The target is a DUF1844 domain-containing protein from unclassified Deltaproteobacteria: MGKGPPSLGAPRFLDLVHSLQMGAMVGLGMIQGPGGKRPPVDLPGAKDAIDLLGVLQEKTKGNLTKEEEDVLREGLYHLRMGYMALMNAPPAGHEKGGNQR

The starting binder is a nanobody, numbered sequentially along its chain: DVQLVESGGGLVQPGGSLRLSCAASGDISSIWIMGWYRQAPGKQRELVATITSAGSTYYADSVKGRFTISRDNAKNTVYLQMNSLRPEDTAVYYCNALSVTSSSPGRQYWGQGTLVTVSS

Here is the predicted structure of the unmutated complex.
Amino acid sequence: MGKGPPSLGAPRFLDLVHSLQMGAMVGLGMIQGPGGKRPPVDLPGAKDAIDLLGVLQEKTKGNLTKEEEDVLREGLYHLRMGYMALMNAPPAGHEKGGNQR
Amino acid sequence: DVQLVESGGGLVQPGGSLRLSCAASGDISSIWIMGWYRQAPGKQRELVATITSAGSTYYADSVKGRFTISRDNAKNTVYLQMNSLRPEDTAVYYCNALSVTSSSPGRQYWGQGTLVTVSS
């Protein structure tokens, strides 16, 4: 058995989402470090975090508030766009109704 | 480009409150996240709080429960309400905006900074 119920201030679903998004942003070099320097880019780590956010979105489909759904969708959109920009991939594929190579 | 204009810094006693404001203007349609960083003398700049355009917030552990970030989307302005201020909150506070586009993986814009001094 685990400990008793969480106390005031227990993590919410959005706290988990934010943690993964922050990890991805750091890996993509979106967050400047101390002195204005960006951390080294870690594309494999960023991709892992983005993929986990995608898994969360799929596994929670139909069970999110509108706010939770919008935040997750917003984060995935921007993180995937930033990831593709670093890979120098063309951005247009998603706007054509999901037509991929 | 994006311009960020900060206000609200000043001198306050421990336990006091201040409210910082940051208004964004220019090409703001691609802004995903706005927030505040701070830098104390001799220290590295650190993240304080962020808010996304969808309203998701994040706080550094050192300020949770004392600081509140909010956003007025109609004015493209973010606020940092700082309560229960401590001497260790003394720093220059910088507004930050993160923009992401299909051709740029992330571009940060910075305000000029506003000094917050917490001293008895």

All structures and binding effects here are computed rather than measured, and they could be wrong.

Q: Is Pro105Val predicted to impair binding to the target?

A: Yes, severely. The binder's Pro105, in CDR3, rests against Gly82, Ala85 and Leu86 on a target helix. With valine there, the model cannot place the binder reliably. Both residues are nonpolar, but proline's ring also restrains the backbone, so it may hold the loop in a shape that fits this surface.

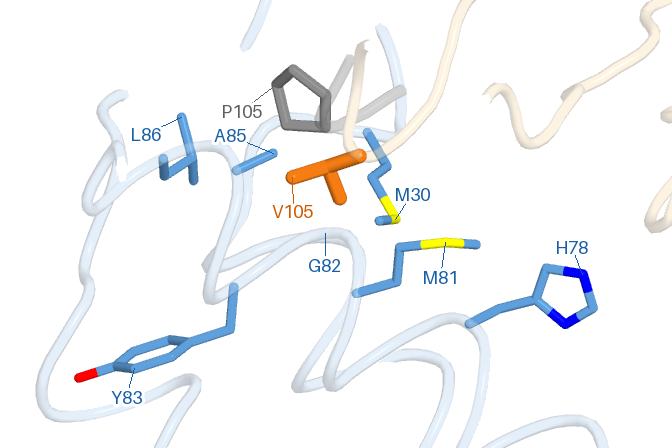
Pro105Val is overlaid on the parent's pose near target Gly82, Ala85 and Leu86, with the old side chain gray, the new one orange and target residues blue. Here and below, any dashes link polar atoms that lie close in one sampled model; the text counts only contacts that most of the models share.

Q: If the Tyr58Asn variant were made, would it lose grip on the target?

A: No, its modelled grip would tighten. Tyr58, in the binder's CDR2, lies against target His18, whereas the smaller asparagine only grazes His18 and Met22. The binder's Trp32 also loses a hydrogen bond to target Glu74, so the contacts do not explain the gain. This candidate becomes the parent sequence.

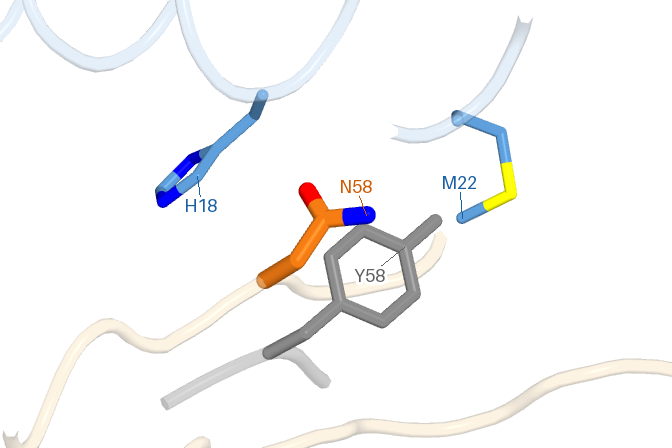
Tyr58Asn is shown beside target His18 and Met22.

Q: Verdict on Thr52Gln?

A: Strongly beneficial, by prediction. In CDR2, Thr52 hydrogen-bonds to target Glu74, while the longer glutamine reaches Gln21 on another helix and bonds there instead. Glu74 also loses its contact with the binder's Trp32 and its bond to the backbone of the binder's Ser53. An amide can both donate and accept hydrogen bonds, and the pairing with Gln21 may be worth more than what is given up. The edit joins Tyr58Asn in the parent sequence.

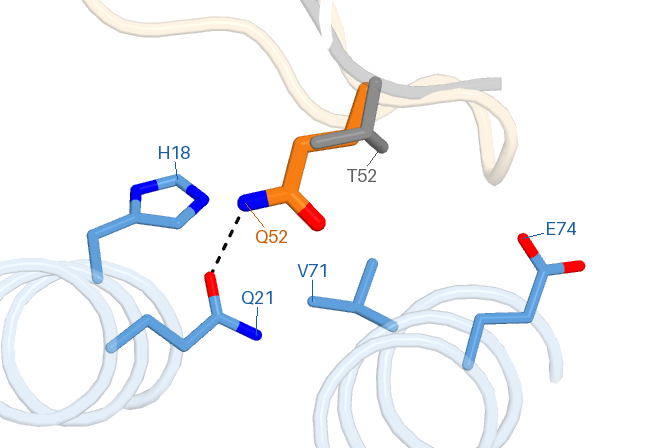
Thr52Gln is shown with target His18, Gln21, Val71 and Glu74.

Q: Does Leu98Phe impair predicted binding?

A: Yes, greatly. The binder's Leu98, in CDR3, sits against Met30 in a target loop. Phenylalanine keeps that contact and adds target Met25 and Ile31, but the binder's Gln108 loses its hydrogen bond to the backbone of target Gln32. The larger ring may push the loop out of place, so touching more residues need not mean fitting better. Leucine stays.

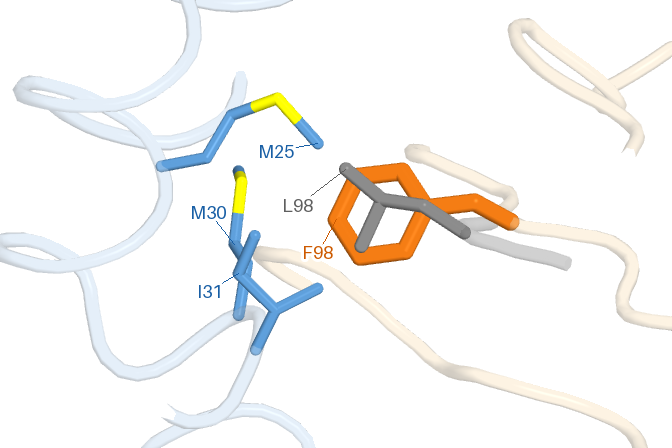
Leu98Phe is shown with target Met25, Met30 and Ile31.

Q: Would a Gln108Trp variant lose its grip?

A: Yes, its computed grip would loosen sharply. Gln108, in CDR3, lies along the target loop at Met30, Ile31 and Gln32 and hydrogen-bonds to the Gln32 backbone. Tryptophan leaves the model without a dependable binding arrangement. A slender polar side chain probably follows this loop in a way that a broad, rigid ring cannot, and the parent sequence keeps glutamine.

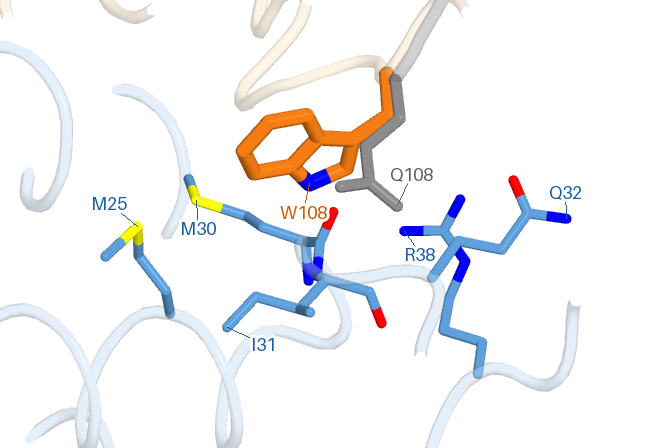
Gln108Trp is overlaid on the parent's pose near target Met30, Ile31, Gln32 and Arg38.

Q: Verdict on Ser56Tyr?

A: Beneficial, in the model. Ser56, in CDR2, hydrogen-bonds to target His18 and touches Val71. Tyrosine spreads across target Leu14, His18 and Val71 and forms a hydrogen bond to Asp15, while the binder's Asn58 settles against His18. The ring seems to cover a largely nonpolar patch that serine is too small to fill. The edit is carried into the parent sequence.

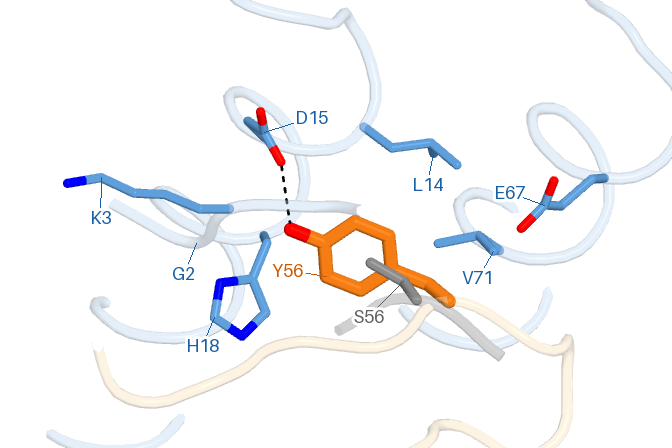
Ser56Tyr is shown with target Leu14, Asp15, His18 and Val71.

Q: Is Trp32Tyr expected to impair binding?

A: Yes, by a wide margin. The binder's Trp32, in CDR1, nestles among target Met25, Gly75, His78 and Leu79, and tyrosine touches those same residues. The contacts alone therefore do not account for the loss. Gly75 has no side chain and may leave a hollow that tryptophan's double ring fills more completely. Tryptophan stays.

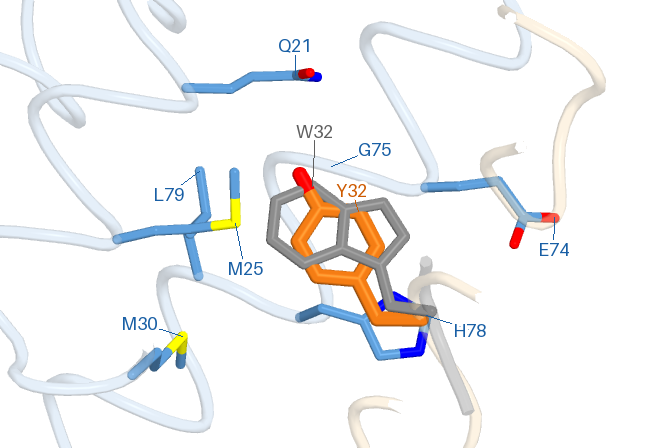
Trp32Tyr is shown with target Met25, Gly75, His78 and Leu79.

Q: If Ser53Arg were made, would the binder lose grip?

A: No, its predicted grip stays about the same. Ser53, in CDR2, hydrogen-bonds to target Glu74, and arginine lies against that glutamate and forms a salt bridge. The charge pairing may be offset by the cost of stripping away water and immobilizing a long side chain. The parent sequence retains serine.

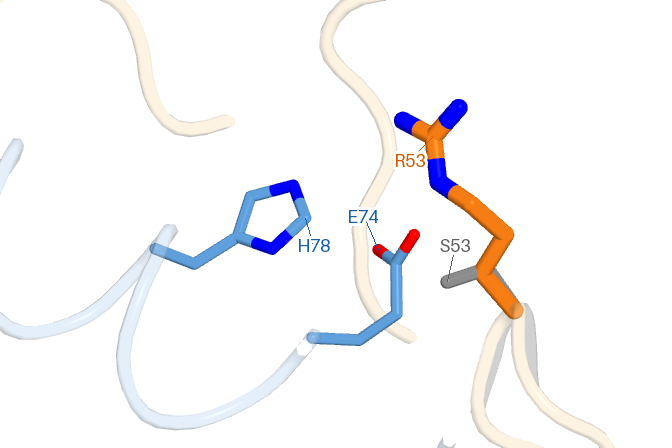
Ser53Arg is shown beside target Glu74 and His78.

Q: Verdict on Trp32Asn?

A: Highly detrimental, by prediction. A small polar amide replaces the CDR1 ring that sits against target Met25, Gly75, His78 and Leu79, and no trustworthy pose emerges. Together with the tyrosine candidate, this suggests that the site needs the size and shape of tryptophan, which the parent sequence keeps.

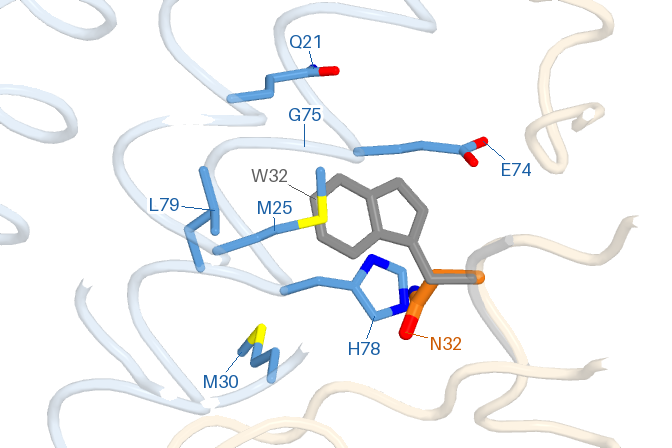
Trp32Asn is overlaid on the parent's pose near target Met25, Gly75, His78 and Leu79.

Q: Does Val100Asn impair binding in the model?

A: Yes, binding is predicted to weaken. Val100, in CDR3, touches target Met30, His78 and Met81. Asparagine stays against His78 and Met81 and hydrogen-bonds to both the side chain and backbone of His78, but it gives up Met30. The binder's Pro105 also loses target Leu86. Between these methionines, new hydrogen bonds apparently do not repay the lost hydrophobic contact, so valine remains.

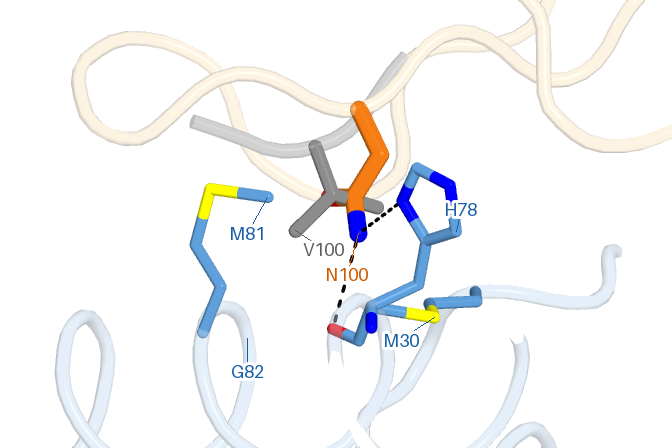
Val100Asn is shown with target Met30, His78 and Met81.

Q: Would a Tyr56Lys variant lose its hold on the target?

A: Yes, its modelled hold would loosen greatly. Lysine at this CDR2 position still touches target Leu14 and Val71, and it replaces tyrosine's hydrogen bond to Asp15 with a salt bridge. However, the His18 contact disappears and the binder shifts on the target. A flexible, charged chain probably covers this patch poorly, even with an acid nearby. Tyrosine stays.

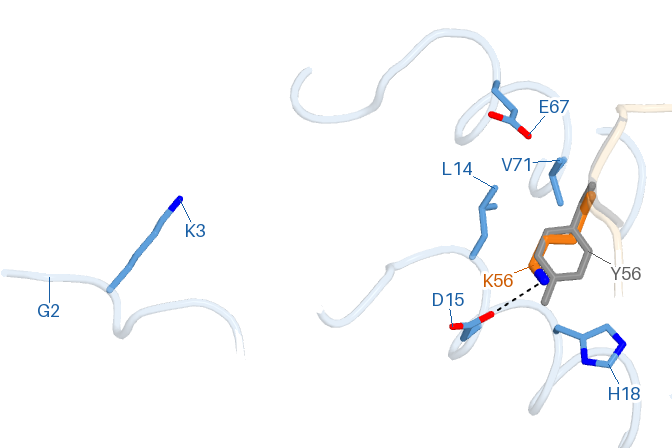
Tyr56Lys is shown with target Leu14, Asp15, His18 and Val71.

Q: Verdict on Tyr109His?

A: Neutral, as computed. Neither tyrosine nor histidine at this CDR3 position makes a lasting contact with the target, so the change of ring seems to have little to act on. The parent sequence is unchanged.

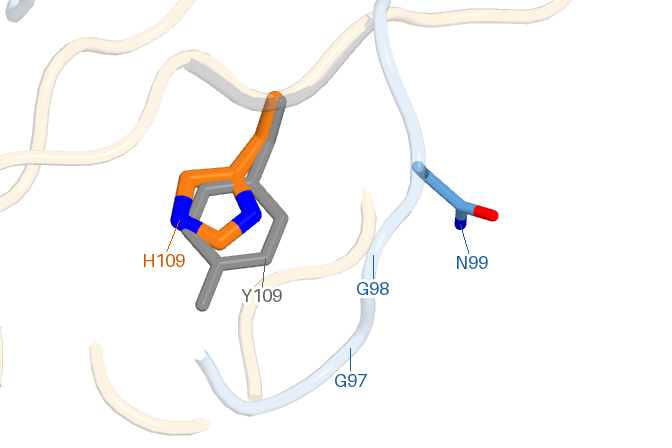
Tyr109His is shown with target Gly97, Gly98 and Asn99.

Q: Is Arg107Gln predicted to impair binding?

A: No; predicted binding is left essentially intact. The binder's Arg107, in CDR3, has no consistent partner on the target, and glutamine merely brushes Asn99 near the end of the target chain. The positive charge appears to contribute little, but removing it brings no gain, and the edit is not kept.

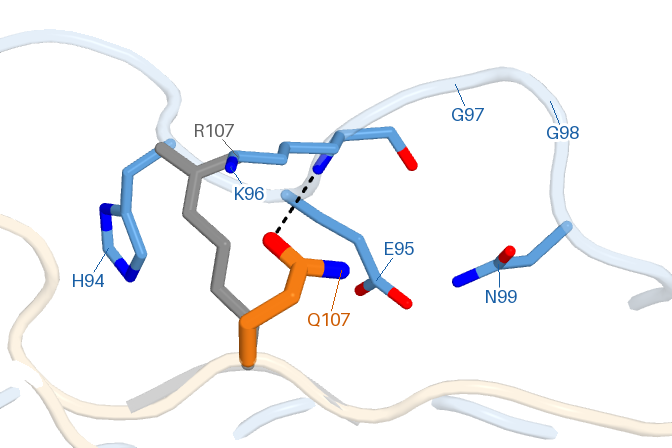
Arg107Gln is shown near target residues His94 through Asn99.

Q: If the Ser104Gly variant were made, would it lose grip?

A: Yes, its grip is expected to loosen. Serine and glycine at this CDR3 position both only skim target Ala85, but with glycine the binder's neighboring Pro105 loses its own contact with Ala85. Glycine frees the backbone and may unsettle the loop that presents the proline. Serine remains.

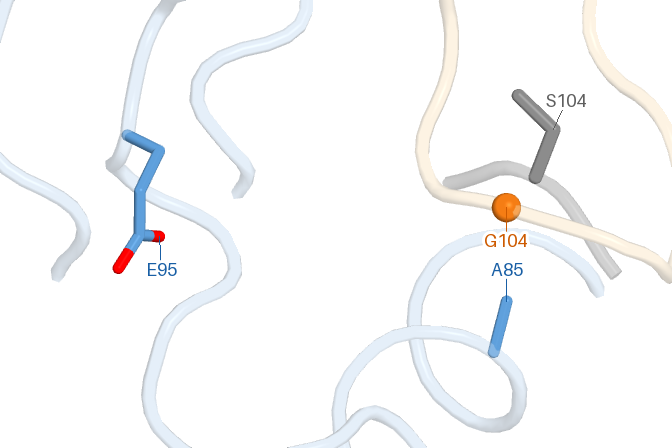
Ser104Gly is shown with target Ala85 and Glu95.

Q: Verdict on Leu98Ala?

A: Strongly detrimental, in the model. Alanine scarcely reaches target Met30, where leucine makes firm contact, and farther along CDR3 the binder's Ser102 loses target Met81. With phenylalanine also faring badly, the likely lesson is one of size: alanine leaves a gap, the ring crowds the site, and leucine fits. The parent sequence keeps it.

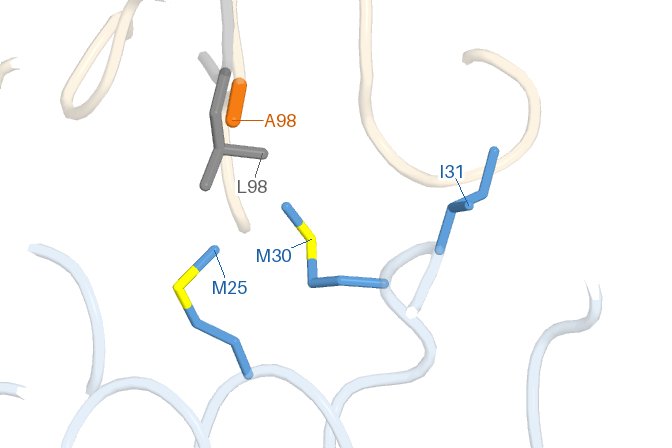
Leu98Ala is shown with target Met25, Met30 and Ile31.

Q: Does Tyr56Leu impair computed binding?

A: No; it is left about where it was. Leucine preserves tyrosine's contacts with target Leu14, His18 and Val71 but cannot hydrogen-bond to Asp15. That bond thus looks dispensable. Across serine, tyrosine, lysine and leucine, what seems to matter at this CDR2 position is uncharged bulk over the whole patch. With no gain from the swap, tyrosine stays.

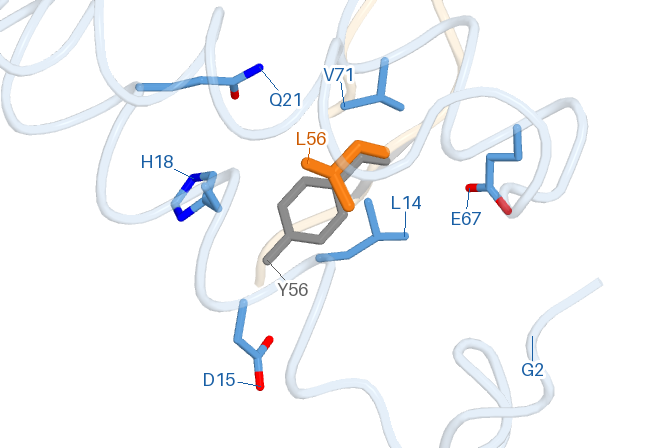
Tyr56Leu is shown with target Leu14, Asp15, His18 and Val71.

Q: Would a Tyr109Gln variant lose grip on the target?

A: No, its predicted grip hardly changes. Glutamine, like tyrosine and histidine, finds no stable target contact from this CDR3 position, which suggests that the side chain lies outside the working interface. The edit is not adopted.

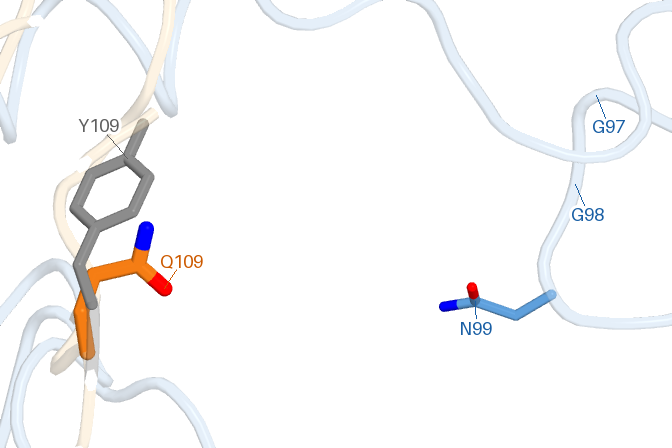
Tyr109Gln is shown with target Gly97, Gly98 and Asn99.

Q: Verdict on Ser103Tyr?

A: Neutral, by prediction. Serine in this part of CDR3 has only a glancing contact with target Ala85, and the much larger tyrosine does no more. The ring probably points into solvent, where its bulk adds little. The parent sequence keeps serine.

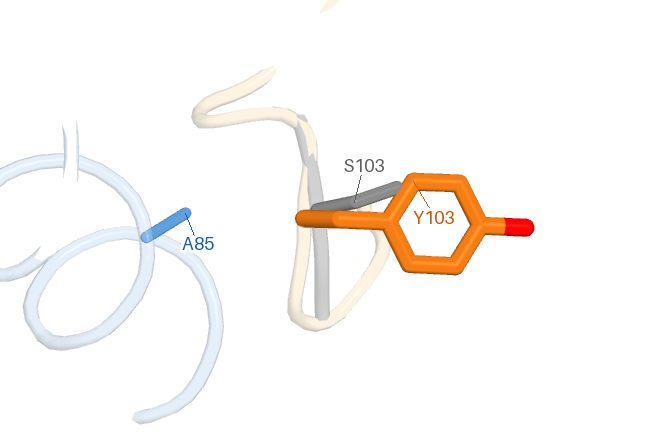
Ser103Tyr is shown beside target Ala85.

The best design overall carries Thr52Gln, Ser56Tyr and Tyr58Asn, all in CDR2. Its interface is modelled with confidence, and it is predicted to bind far better than the starting nanobody.

Its sequence is: DVQLVESGGGLVQPGGSLRLSCAASGDISSIWIMGWYRQAPGKQRELVATIQSAGYTNYADSVKGRFTISRDNAKNTVYLQMNSLRPEDTAVYYCNALSVTSSSPGRQYWGQGTLVTVSS

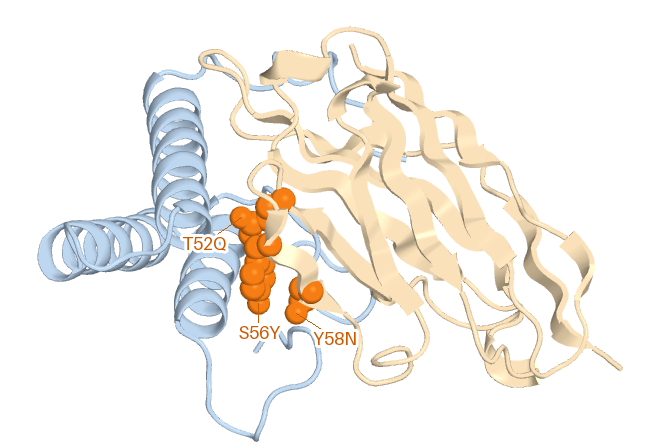
The whole final complex is shown with the target pale blue, the binder pale orange and the side chains that differ from the start as orange spheres.

What does this target want from a binder? The predictions favor closely fitted nonpolar side chains at the center of the interface. The binder's Trp32 sits among target Met25, Gly75, His78 and Leu79, with Ile33 also against Met25. In CDR3, the medium-sized Leu98 and Val100 meet target Met30, and Val100 extends to His78 and Met81. The rigid Pro105 rests on target Gly82, Ala85 and Leu86, apparently helped by serine at binder position 104.

In CDR2, the predictions favor a large uncharged residue at position 56, either tyrosine or leucine, over target Leu14, His18 and Val71, and asparagine over tyrosine at 58. Polar side chains do well where they have a suitable partner: the binder's Gln52 with target Gln21, Ser53 with target Glu74, and Gln108 along the target loop, where in the final model it touches Ile31 and hydrogen-bonds to Arg38. Binder positions 103, 107 and 109 tolerate the edits tried but gain nothing from them.

The predictions argue against shrinking Trp32, making Leu98 much larger or smaller, putting a bulky ring at 108, or loosening the CDR3 backbone at 104 and 105. They also discourage trading nonpolar contact for a hydrogen bond at 100 or a salt bridge at 56.